# Tuning an antibody against a WXG100 protein

The starting design is an antibody Fv whose loops rest against the helices of a WXG100 family type VII secretion target from Planctomycetota.

Starting design: VH: EVQLQESGPGLVQPSQSLSITCTVSGFSETTYEDHWVRQSPGKGLEWLGVIPDDVPGPYNAAFISRLSISKDNSKSQVFFKMNSLQTNDTAIYFCVRHPLFRPRLQYWGQGTLVTVSA VL: DVLMTQTPLSLPVSLGDQASISCRSSQTLLYSNGSNYLEWYLQKPGQSPKLLIYKVSKRASGVPDRFSGSGSGTDFTLKISRVEAADLGVYYCFQSLHSNRTFGGGTKLEIK

Target: MRTCDLETDAARMRDAMDELRIAWDEASDLWNDDVSRAFCERFLEPLAPAFKSSLDAVARMAQLVGEMERECRDEQPETL

Predicted starting complex, target first:
Amino acid sequence: MRTCDLETDAARMRDAMDELRIAWDEASDLWNDDVSRAFCERFLEPLAPAFKSSLDAVARMAQLVGEMERECRDEQPETL
Amino acid sequence: EVQLQESGPGLVQPSQSLSITCTVSGFSETTYEDHWVRQSPGKGLEWLGVIPDDVPGPYNAAFISRLSISKDNSKSQVFFKMNSLQTNDTAIYFCVRHPLFRPRLQYWGQGTLVTVSA
Amino acid sequence: DVLMTQTPLSLPVSLGDQASISCRSSQTLLYSNGSNYLEWYLQKPGQSPKLLIYKVSKRASGVPDRFSGSGSGTDFTLKISRVEAADLGVYYCFQSLHSNRTFGGGTKLEIK
Repeated sequence: MRTCDLETDAARMRDAMDELRIAWDEASDLWNDDVSRAFCERFLEPLAPAFKSSLDAVARMAQLVGEMERECRDEQPETL
Repeated sequence: EVQLQESGPGLVQPSQSLSITCTVSGFSETTYEDHWVRQSPGKGLEWLGVIPDDVPGPYNAAFISRLSISKDNSKSQVFFKMNSLQTNDTAIYFCVRHPLFRPRLQYWGQGTLVTVSA
Repeated sequence: DVLMTQTPLSLPVSLGDQASISCRSSQTLLYSNGSNYLEWYLQKPGQSPKLLIYKVSKRASGVPDRFSGSGSGTDFTLKISRVEAADLGVYYCFQSLHSNRTFGGGTKLEIK
């Protein structure tokens, strides 16, 4: 159950990034000068590596939780 | 100038795996997506997928069950692997890149012909 | 998957003619923000496809204004006001709204 929750959260994070990309693309139809390009480079583009790092961390946690569950034979780990 | 170059095996036997490397040069933006598209005489253009390791979620794996896409950003390379090839997988394979915040298929490689024949 | 149906499959023209190509999708391409996510690509012989039009009617950089796109929802049209030799090739519509992106079957623009 907890592994499914983590994977759902990863999907929600990806959806949020996709929504941001769509919103910026629509704004760029109306605002497409050097200032808008600088804004994207300074404030929006740095968000992508931060999201990727967070999604990678969530994926590693989900994998680790799954491995712990399989390795716990008759002993039950404390659910966090 | 942005350039994408696919490097693949040319000829593959049925049931074998296909591996293609896309090397990108001249691309100056730091955020982007990579796609794969193929073209065959019978089906025209087919979109195959987008890089899953930008968002390492499990959700799209079910749609590309015999595909595996990965990349090495330090070498500006994108890798395409497809298992269990059959003759109807004969096609020209393209890698495609676009800036993350301009989401349309902007930069195409020249394509590499892969022929699947016994 | 969203089925993209192009008509005609082959469009013979004389140079200087107007050409009109239809694309119909099996599901709406209209997003809640009011934009339709329909693109047009041209593949000239021996070349890779190139983006012509995005969001129905927006021309990509370097695309001449004789190319125009229109439509909404499920019905879309590409028009070329005066066909030149450089316009010959295969035109594809492409939807990018739904997660499994799909191309139309193509329309070959060729000389009569």

Binder residues are marked HC (heavy chain) or LC (light chain), and unmarked ones are the target's. Numbering is sequential along each chain.

HC Leu100 and HC Phe101, in CDR-H3, sit around Arg21. CDR-H1 meets Glu45 and Ala48, CDR-H2 reaches Lys52 and Leu55, and the light chain faces Ile22 and the acidic Asp25, Glu26 and Asp29. All structures and outcomes here are computed, not measured.

## Step 1. HC Asp53 to Phe

HC Asp53 hydrogen-bonds to Lys52 through its backbone. Is this mutation predicted to enhance affinity, reduce it or leave it unchanged?

Enhance it, making this the running best. The ring lies against Met17, Ala48 and Phe51, a nonpolar patch that probably suits it better than a carboxylate.

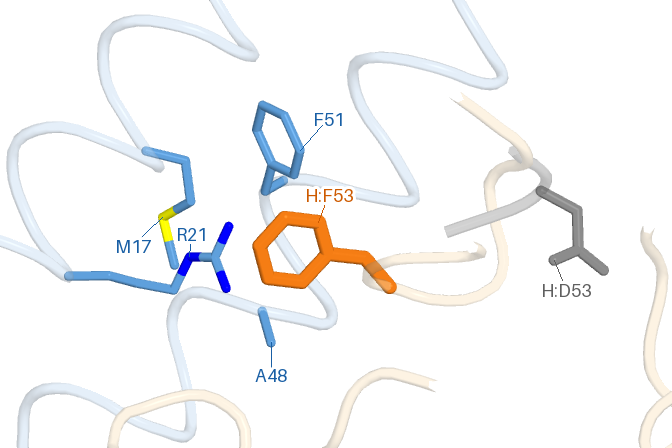
HC Asp53 (gray) to Phe (orange), with target Met17, Arg21, Ala48 and Phe51 in blue. Each close-up shows one of several predicted models, with close polar atoms joined by dashes; the text goes by what most predictions agree on, which may be fewer bonds.

## Step 2. HC Leu100 to Gly

HC Leu100 rests on Arg21 and makes a backbone hydrogen bond to it. Does glycine improve predicted binding?

No, it makes it far worse. No reliable pose emerges. Removing the side chain probably costs packing and loosens CDR-H3.

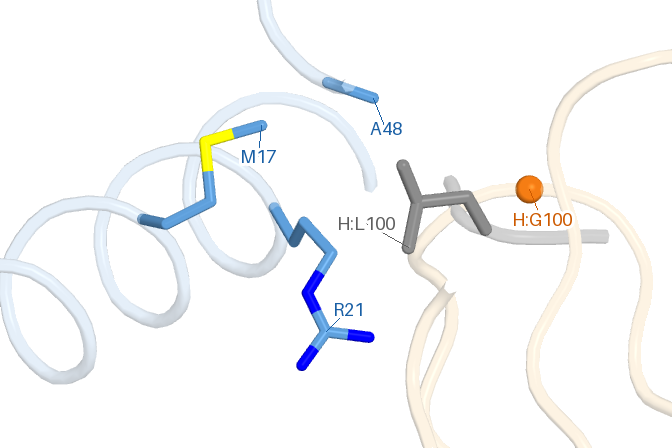
HC Leu100 to Gly, with Met17, Arg21 and Ala48.

## Step 3. HC Thr31 to Arg, HC Phe53 to Val, HC His98 to Tyr

HC Thr31 touches Glu45, HC Phe53 covers its nonpolar patch, and HC His98 grazes Arg21. Should we expect a better binder?

No, a much worse one. Its placement is uncertain. Losing the newly added ring may contribute, but the mutations cannot be judged separately.

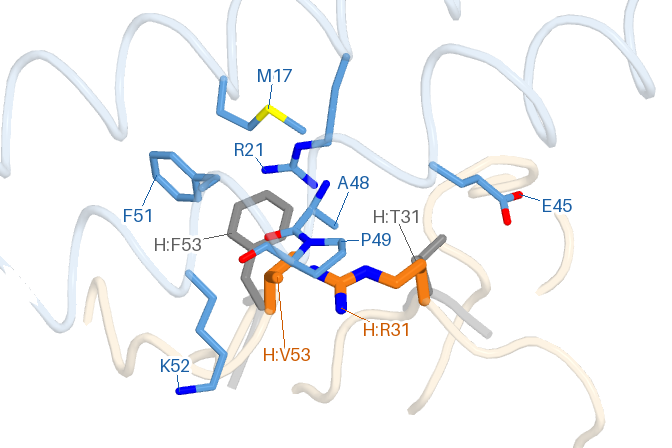
HC Phe53 to Val and HC Thr31 to Arg, with Met17, Glu45, Ala48 and Phe51.

## Step 4. LC Tyr37 to Leu

LC Tyr37 hydrogen-bonds to Glu26. Does predicted affinity rise, fall or hold?

It roughly holds, and the running best stays. Leucine only brushes Ile22. The hydrogen bond seems dispensable, perhaps because Glu26 has other partners.

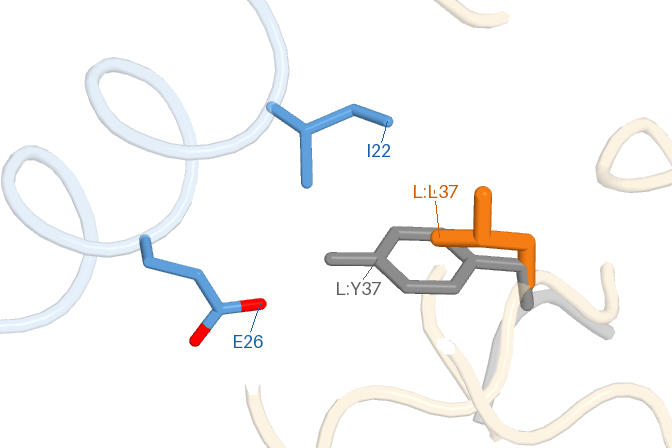
LC Tyr37 to Leu, with Ile22 and Glu26.

## Step 5. HC Arg104 to Tyr

HC Arg104 forms a salt bridge with Asp25. Does tyrosine improve modelled binding?

No, it weakens it greatly. The complex has no dependable pose, plausibly because a neutral ring cannot replace a positive charge beside this acidic stretch.

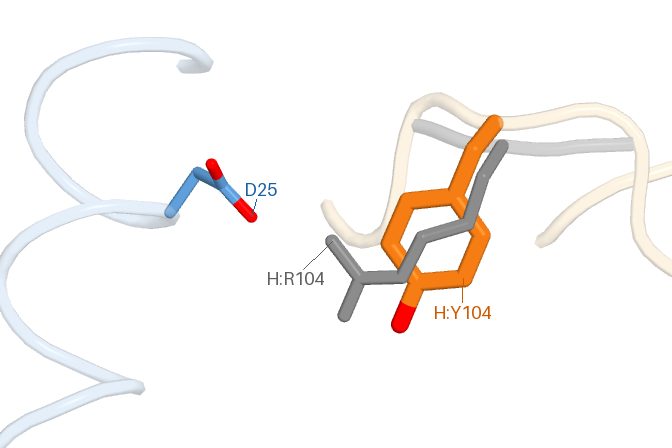
HC Arg104 to Tyr, with Asp25.

## Step 6. HC Phe101 to Val

HC Phe101 nestles among Leu20, Arg21, Trp24, Cys40, Leu44 and Glu45. Would valine give a better predicted binder?

No, a far worse one. The binder cannot be placed confidently. Valine is probably too short to fill this largely hydrophobic pocket.

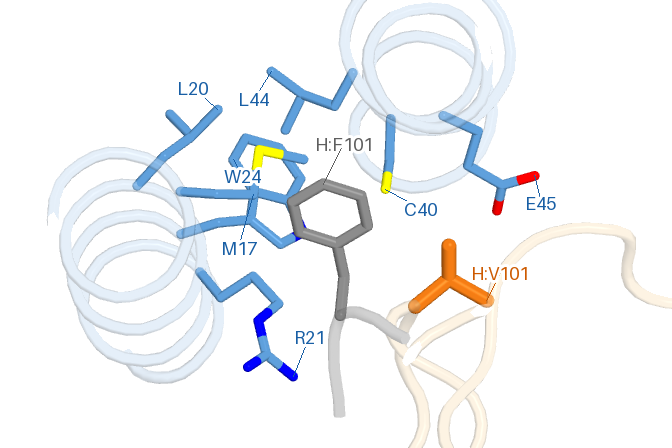
HC Phe101 to Val, with Leu20, Trp24, Cys40 and Leu44.

## Step 7. LC Asn33 to Ala

LC Asn33 lies against Glu26. Is the mutation predicted to be affinity-enhancing, affinity-reducing or neutral?

Affinity-reducing. Alanine makes no lasting contact, and LC Lys55 loses its salt bridge to Glu26. New bonds, including LC Tyr37 to Asp25 and LC Lys58 to Asp29, apparently fail to compensate.

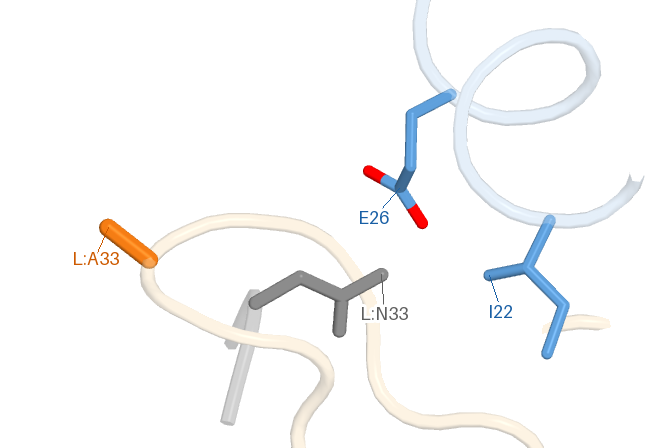
LC Asn33 to Ala, with Ile22 and Glu26.

## Step 8. HC Phe53 to Ile, HC Leu100 to Ile, HC Phe101 to Arg

The old residues touch the Met17 patch, Arg21 and the Trp24 pocket, respectively. Do these mutations improve predicted binding?

No, they make it much worse. No trustworthy pose is found. Putting a charge in a hydrophobic pocket is a plausible cause, though this step does not isolate it.

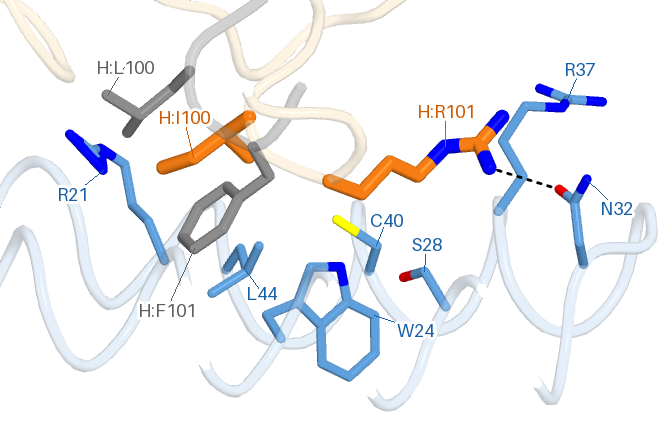
HC Phe101 to Arg and HC Leu100 to Ile, with Arg21, Trp24, Cys40 and Leu44.

## Step 9. HC Asp54 to Glu

HC Asp54 leans on Lys52. Would glutamate be expected to give a better binder?

No, a far worse one. With the pose uncertain, contacts offer no explanation. The charge is unchanged, so side-chain length or loop shape may matter.

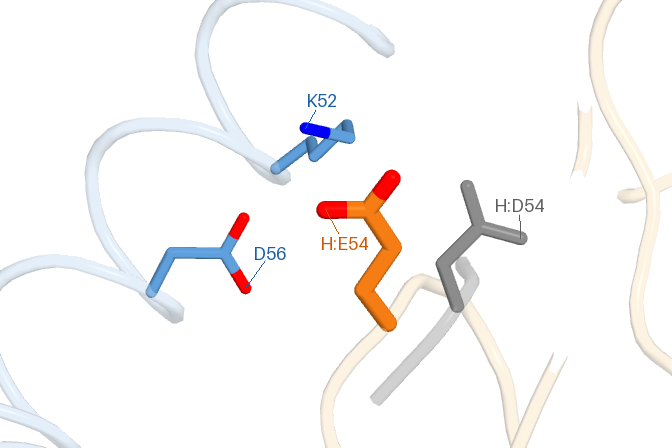
HC Asp54 to Glu, with target Lys52 and Asp56.

## Step 10. HC Pro56 to Ile, LC Tyr37 to Leu, LC Ser96 to Arg

HC Pro56 skims Arg14, LC Tyr37 bonds to Glu26, and LC Ser96 has no consistent contact. Does computed affinity rise, fall or hold?

It rises, and all three mutations join the running best. HC Ile56 meets Arg21, while neither new LC residue steadily touches the target. LC Leu37 was neutral alone, so the other mutations probably matter, but neither can be credited individually.

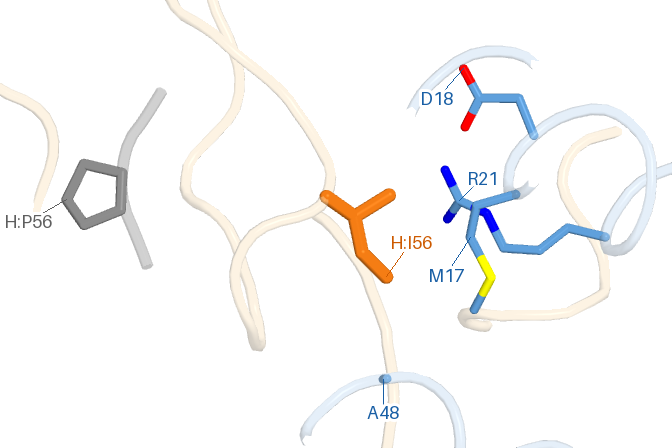
HC Pro56 to Ile, with Met17, Asp18, Arg21 and Ala48.

## Step 11. HC Phe101 to Leu

HC Phe101 fills the Trp24 pocket and here also reaches Met17. Does leucine improve predicted binding?

No, it makes it worse. The pose shifts: leucine contacts Trp24, Ser36 and Arg37, and the backbone bond of HC Leu100 moves from Arg21 to Trp24. Hydrophobicity without the ring's size and shape seems insufficient.

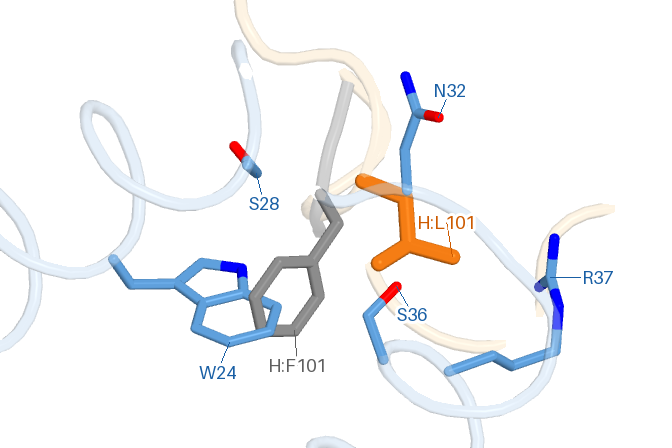
HC Phe101 to Leu, with Trp24, Ser36 and Arg37.

## Step 12. HC His98 to Asn

HC His98 only grazes Arg21. Would asparagine give a better predicted binder?

Yes, and it becomes the running best. Asparagine also just grazes Arg21, but HC Thr30 gains a hydrogen bond to Glu45, and HC Phe53 settles against Ala48 and Pro49. A smaller polar residue may help neighbouring loops seat.

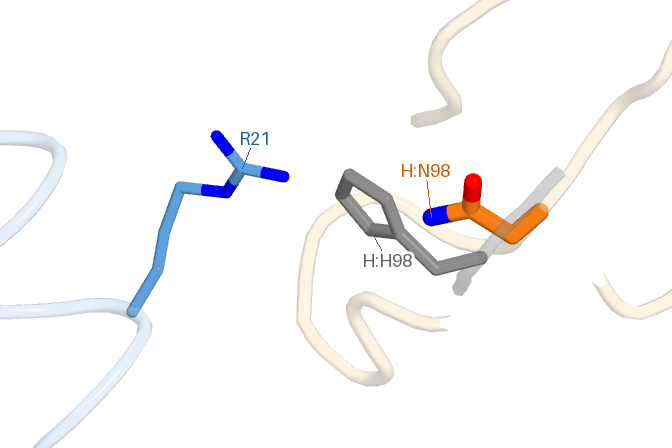
HC His98 to Asn, with Arg21.

## Step 13. LC Leu37 to Phe

LC Leu37 now brushes Ile22. Is the mutation predicted to enhance affinity, reduce it or be neutral?

It is about neutral, so leucine stays. The ring presses more fully on Ile22, suggesting that extra packing here adds little.

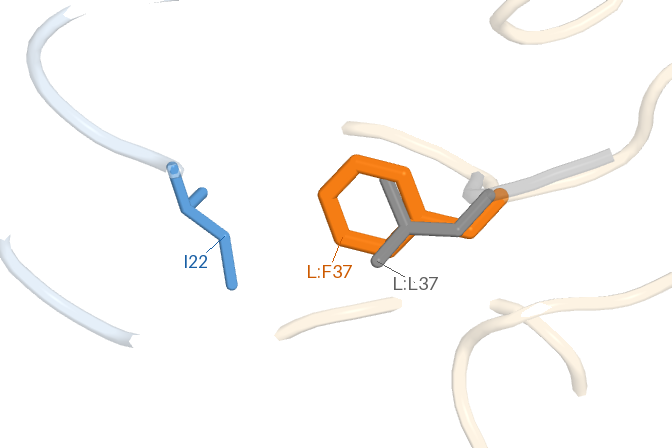
LC Leu37 to Phe, with Ile22.

## Step 14. HC Thr31 to Ile, HC Val55 to Ala, HC Phe101 to Met

HC Thr31 bonds to Glu45 and touches Ala48; HC Val55 contacts Phe51, Lys52 and Leu55; HC Phe101 occupies its pocket. Does modelled binding improve?

No, it worsens. Isoleucine touches Glu45 without the hydrogen bond, alanine scarcely reaches Lys52, and methionine stays in the pocket but misses Leu20 and Glu45. Any of these losses could contribute.

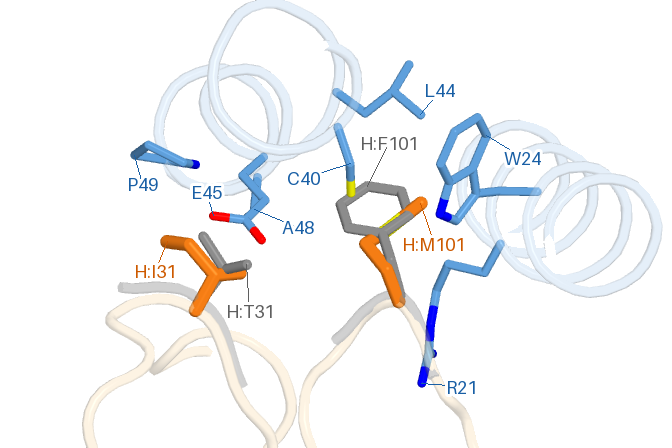
HC Phe101 to Met and HC Thr31 to Ile, with Trp24, Leu44, Glu45 and Ala48.

## Step 15. HC Leu100 to Arg

HC Leu100 still holds Arg21 through packing and its backbone bond. Should we expect a better binder from arginine?

No, a much worse one. The binder adopts another pose, with the new side chain on Trp24. Repulsion from Arg21 may contribute, and the glycine result also suggests a need for nonpolar bulk.

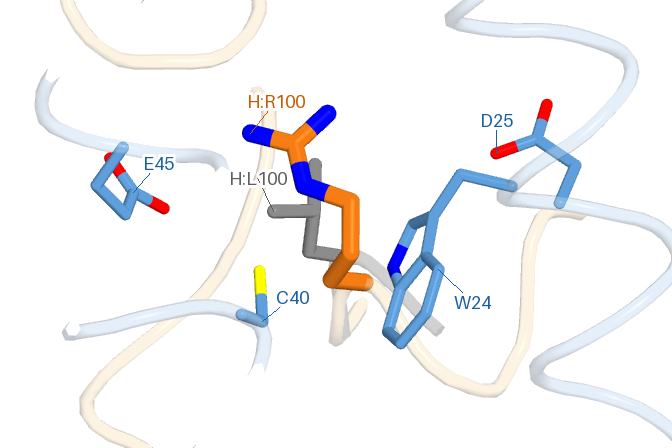
HC Leu100 to Arg, with Trp24, Asp25, Cys40 and Glu45.

## Step 16. HC Asp54 to Ser

HC Asp54 rests against Lys52. Does predicted affinity rise, fall or hold?

It falls. Serine hardly touches Lys52, and HC Val55 leaves Phe51. Since glutamate also fares badly, both aspartate's charge and its short reach probably count.

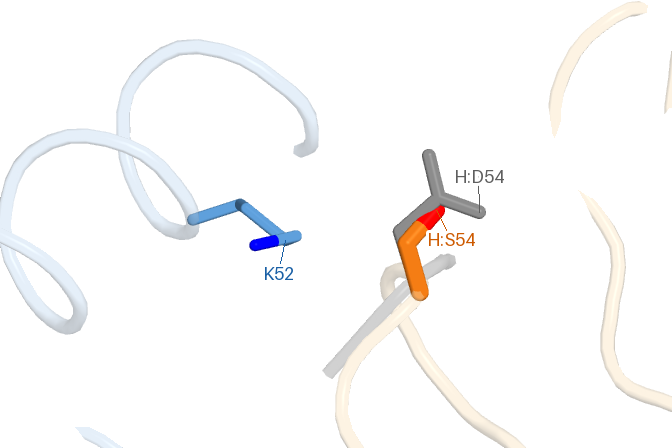
HC Asp54 to Ser, with Lys52.

## Step 17. HC Thr31 to His, LC Asn33 to Tyr, LC Lys55 to His

HC Thr31 bonds to Glu45, LC Asn33 skims Ile22 and Glu26, and LC Lys55 forms salt bridges with Asp25, Glu26 and Asp29. Do the mutations improve computed binding?

No, they make it worse. HC His31 adds contact with Pro49 but lacks the Glu45 bond, and LC Tyr33 only brushes Glu26. LC His55 hydrogen-bonds to Asp25 and Asp29 without salt bridges. The lost charge is a plausible but unisolated cause.

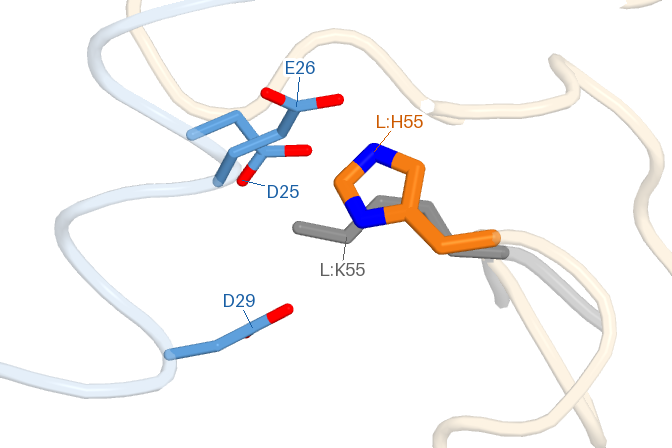
LC Lys55 to His, with Asp25, Glu26 and Asp29.

## Step 18. HC Asn98 to Leu

HC Asn98 makes only glancing contact with Arg21. Would leucine give a better predicted binder?

No, a far worse one. The glancing contact remains, but HC Thr31 loses its Glu45 bond and CDR-H2 packing rearranges. Direct contacts do not explain the drop; polarity here may support loop shape.

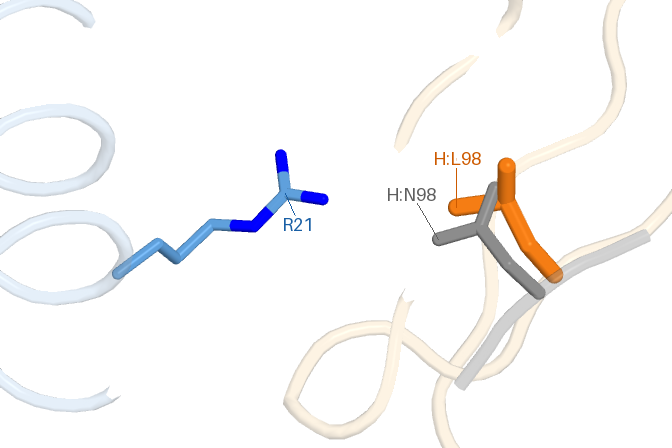
HC Asn98 to Leu, with Arg21.

## What the target wants

The overall best is the design from step 12, carrying HC Asp53 to Phe, HC Pro56 to Ile, HC His98 to Asn, LC Tyr37 to Leu and LC Ser96 to Arg. It is predicted to bind far better than the start, with moderate confidence in its interface.

Final design: VH: EVQLQESGPGLVQPSQSLSITCTVSGFSETTYEDHWVRQSPGKGLEWLGVIPFDVIGPYNAAFISRLSISKDNSKSQVFFKMNSLQTNDTAIYFCVRNPLFRPRLQYWGQGTLVTVSA VL: DVLMTQTPLSLPVSLGDQASISCRSSQTLLYSNGSNLLEWYLQKPGQSPKLLIYKVSKRASGVPDRFSGSGSGTDFTLKISRVEAADLGVYYCFQRLHSNRTFGGGTKLEIK

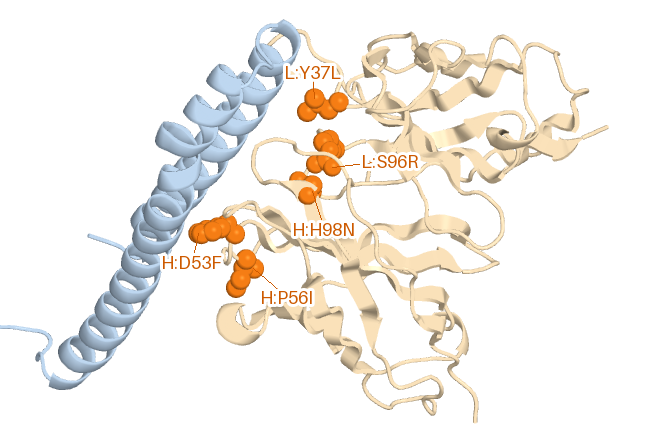
The final complex, with the target pale blue, the binder pale orange and mutated side chains as orange spheres.

The predictions favor a hydrophobic centre: an aromatic ring at HC 101 in the Trp24 pocket, leucine at HC 100 against Arg21, and phenylalanine at HC 53 near Ala48. Beside it, they favor positive charge facing the acidic stretch from Asp25 to Asp29, clearly at HC Arg104 and more tentatively at LC Lys55.

They also prefer compact polar residues in supporting roles: HC Asp54 by Lys52, HC Asn98 near Arg21 and LC Asn33 near Glu26. LC 37 is tolerant, with tyrosine, leucine and phenylalanine faring similarly.

They argue against shrinking HC Phe101, removing or charging the HC Leu100 side chain, neutralising HC Arg104, making HC 98 hydrophobic, and treating glutamate as a safe substitute for HC Asp54.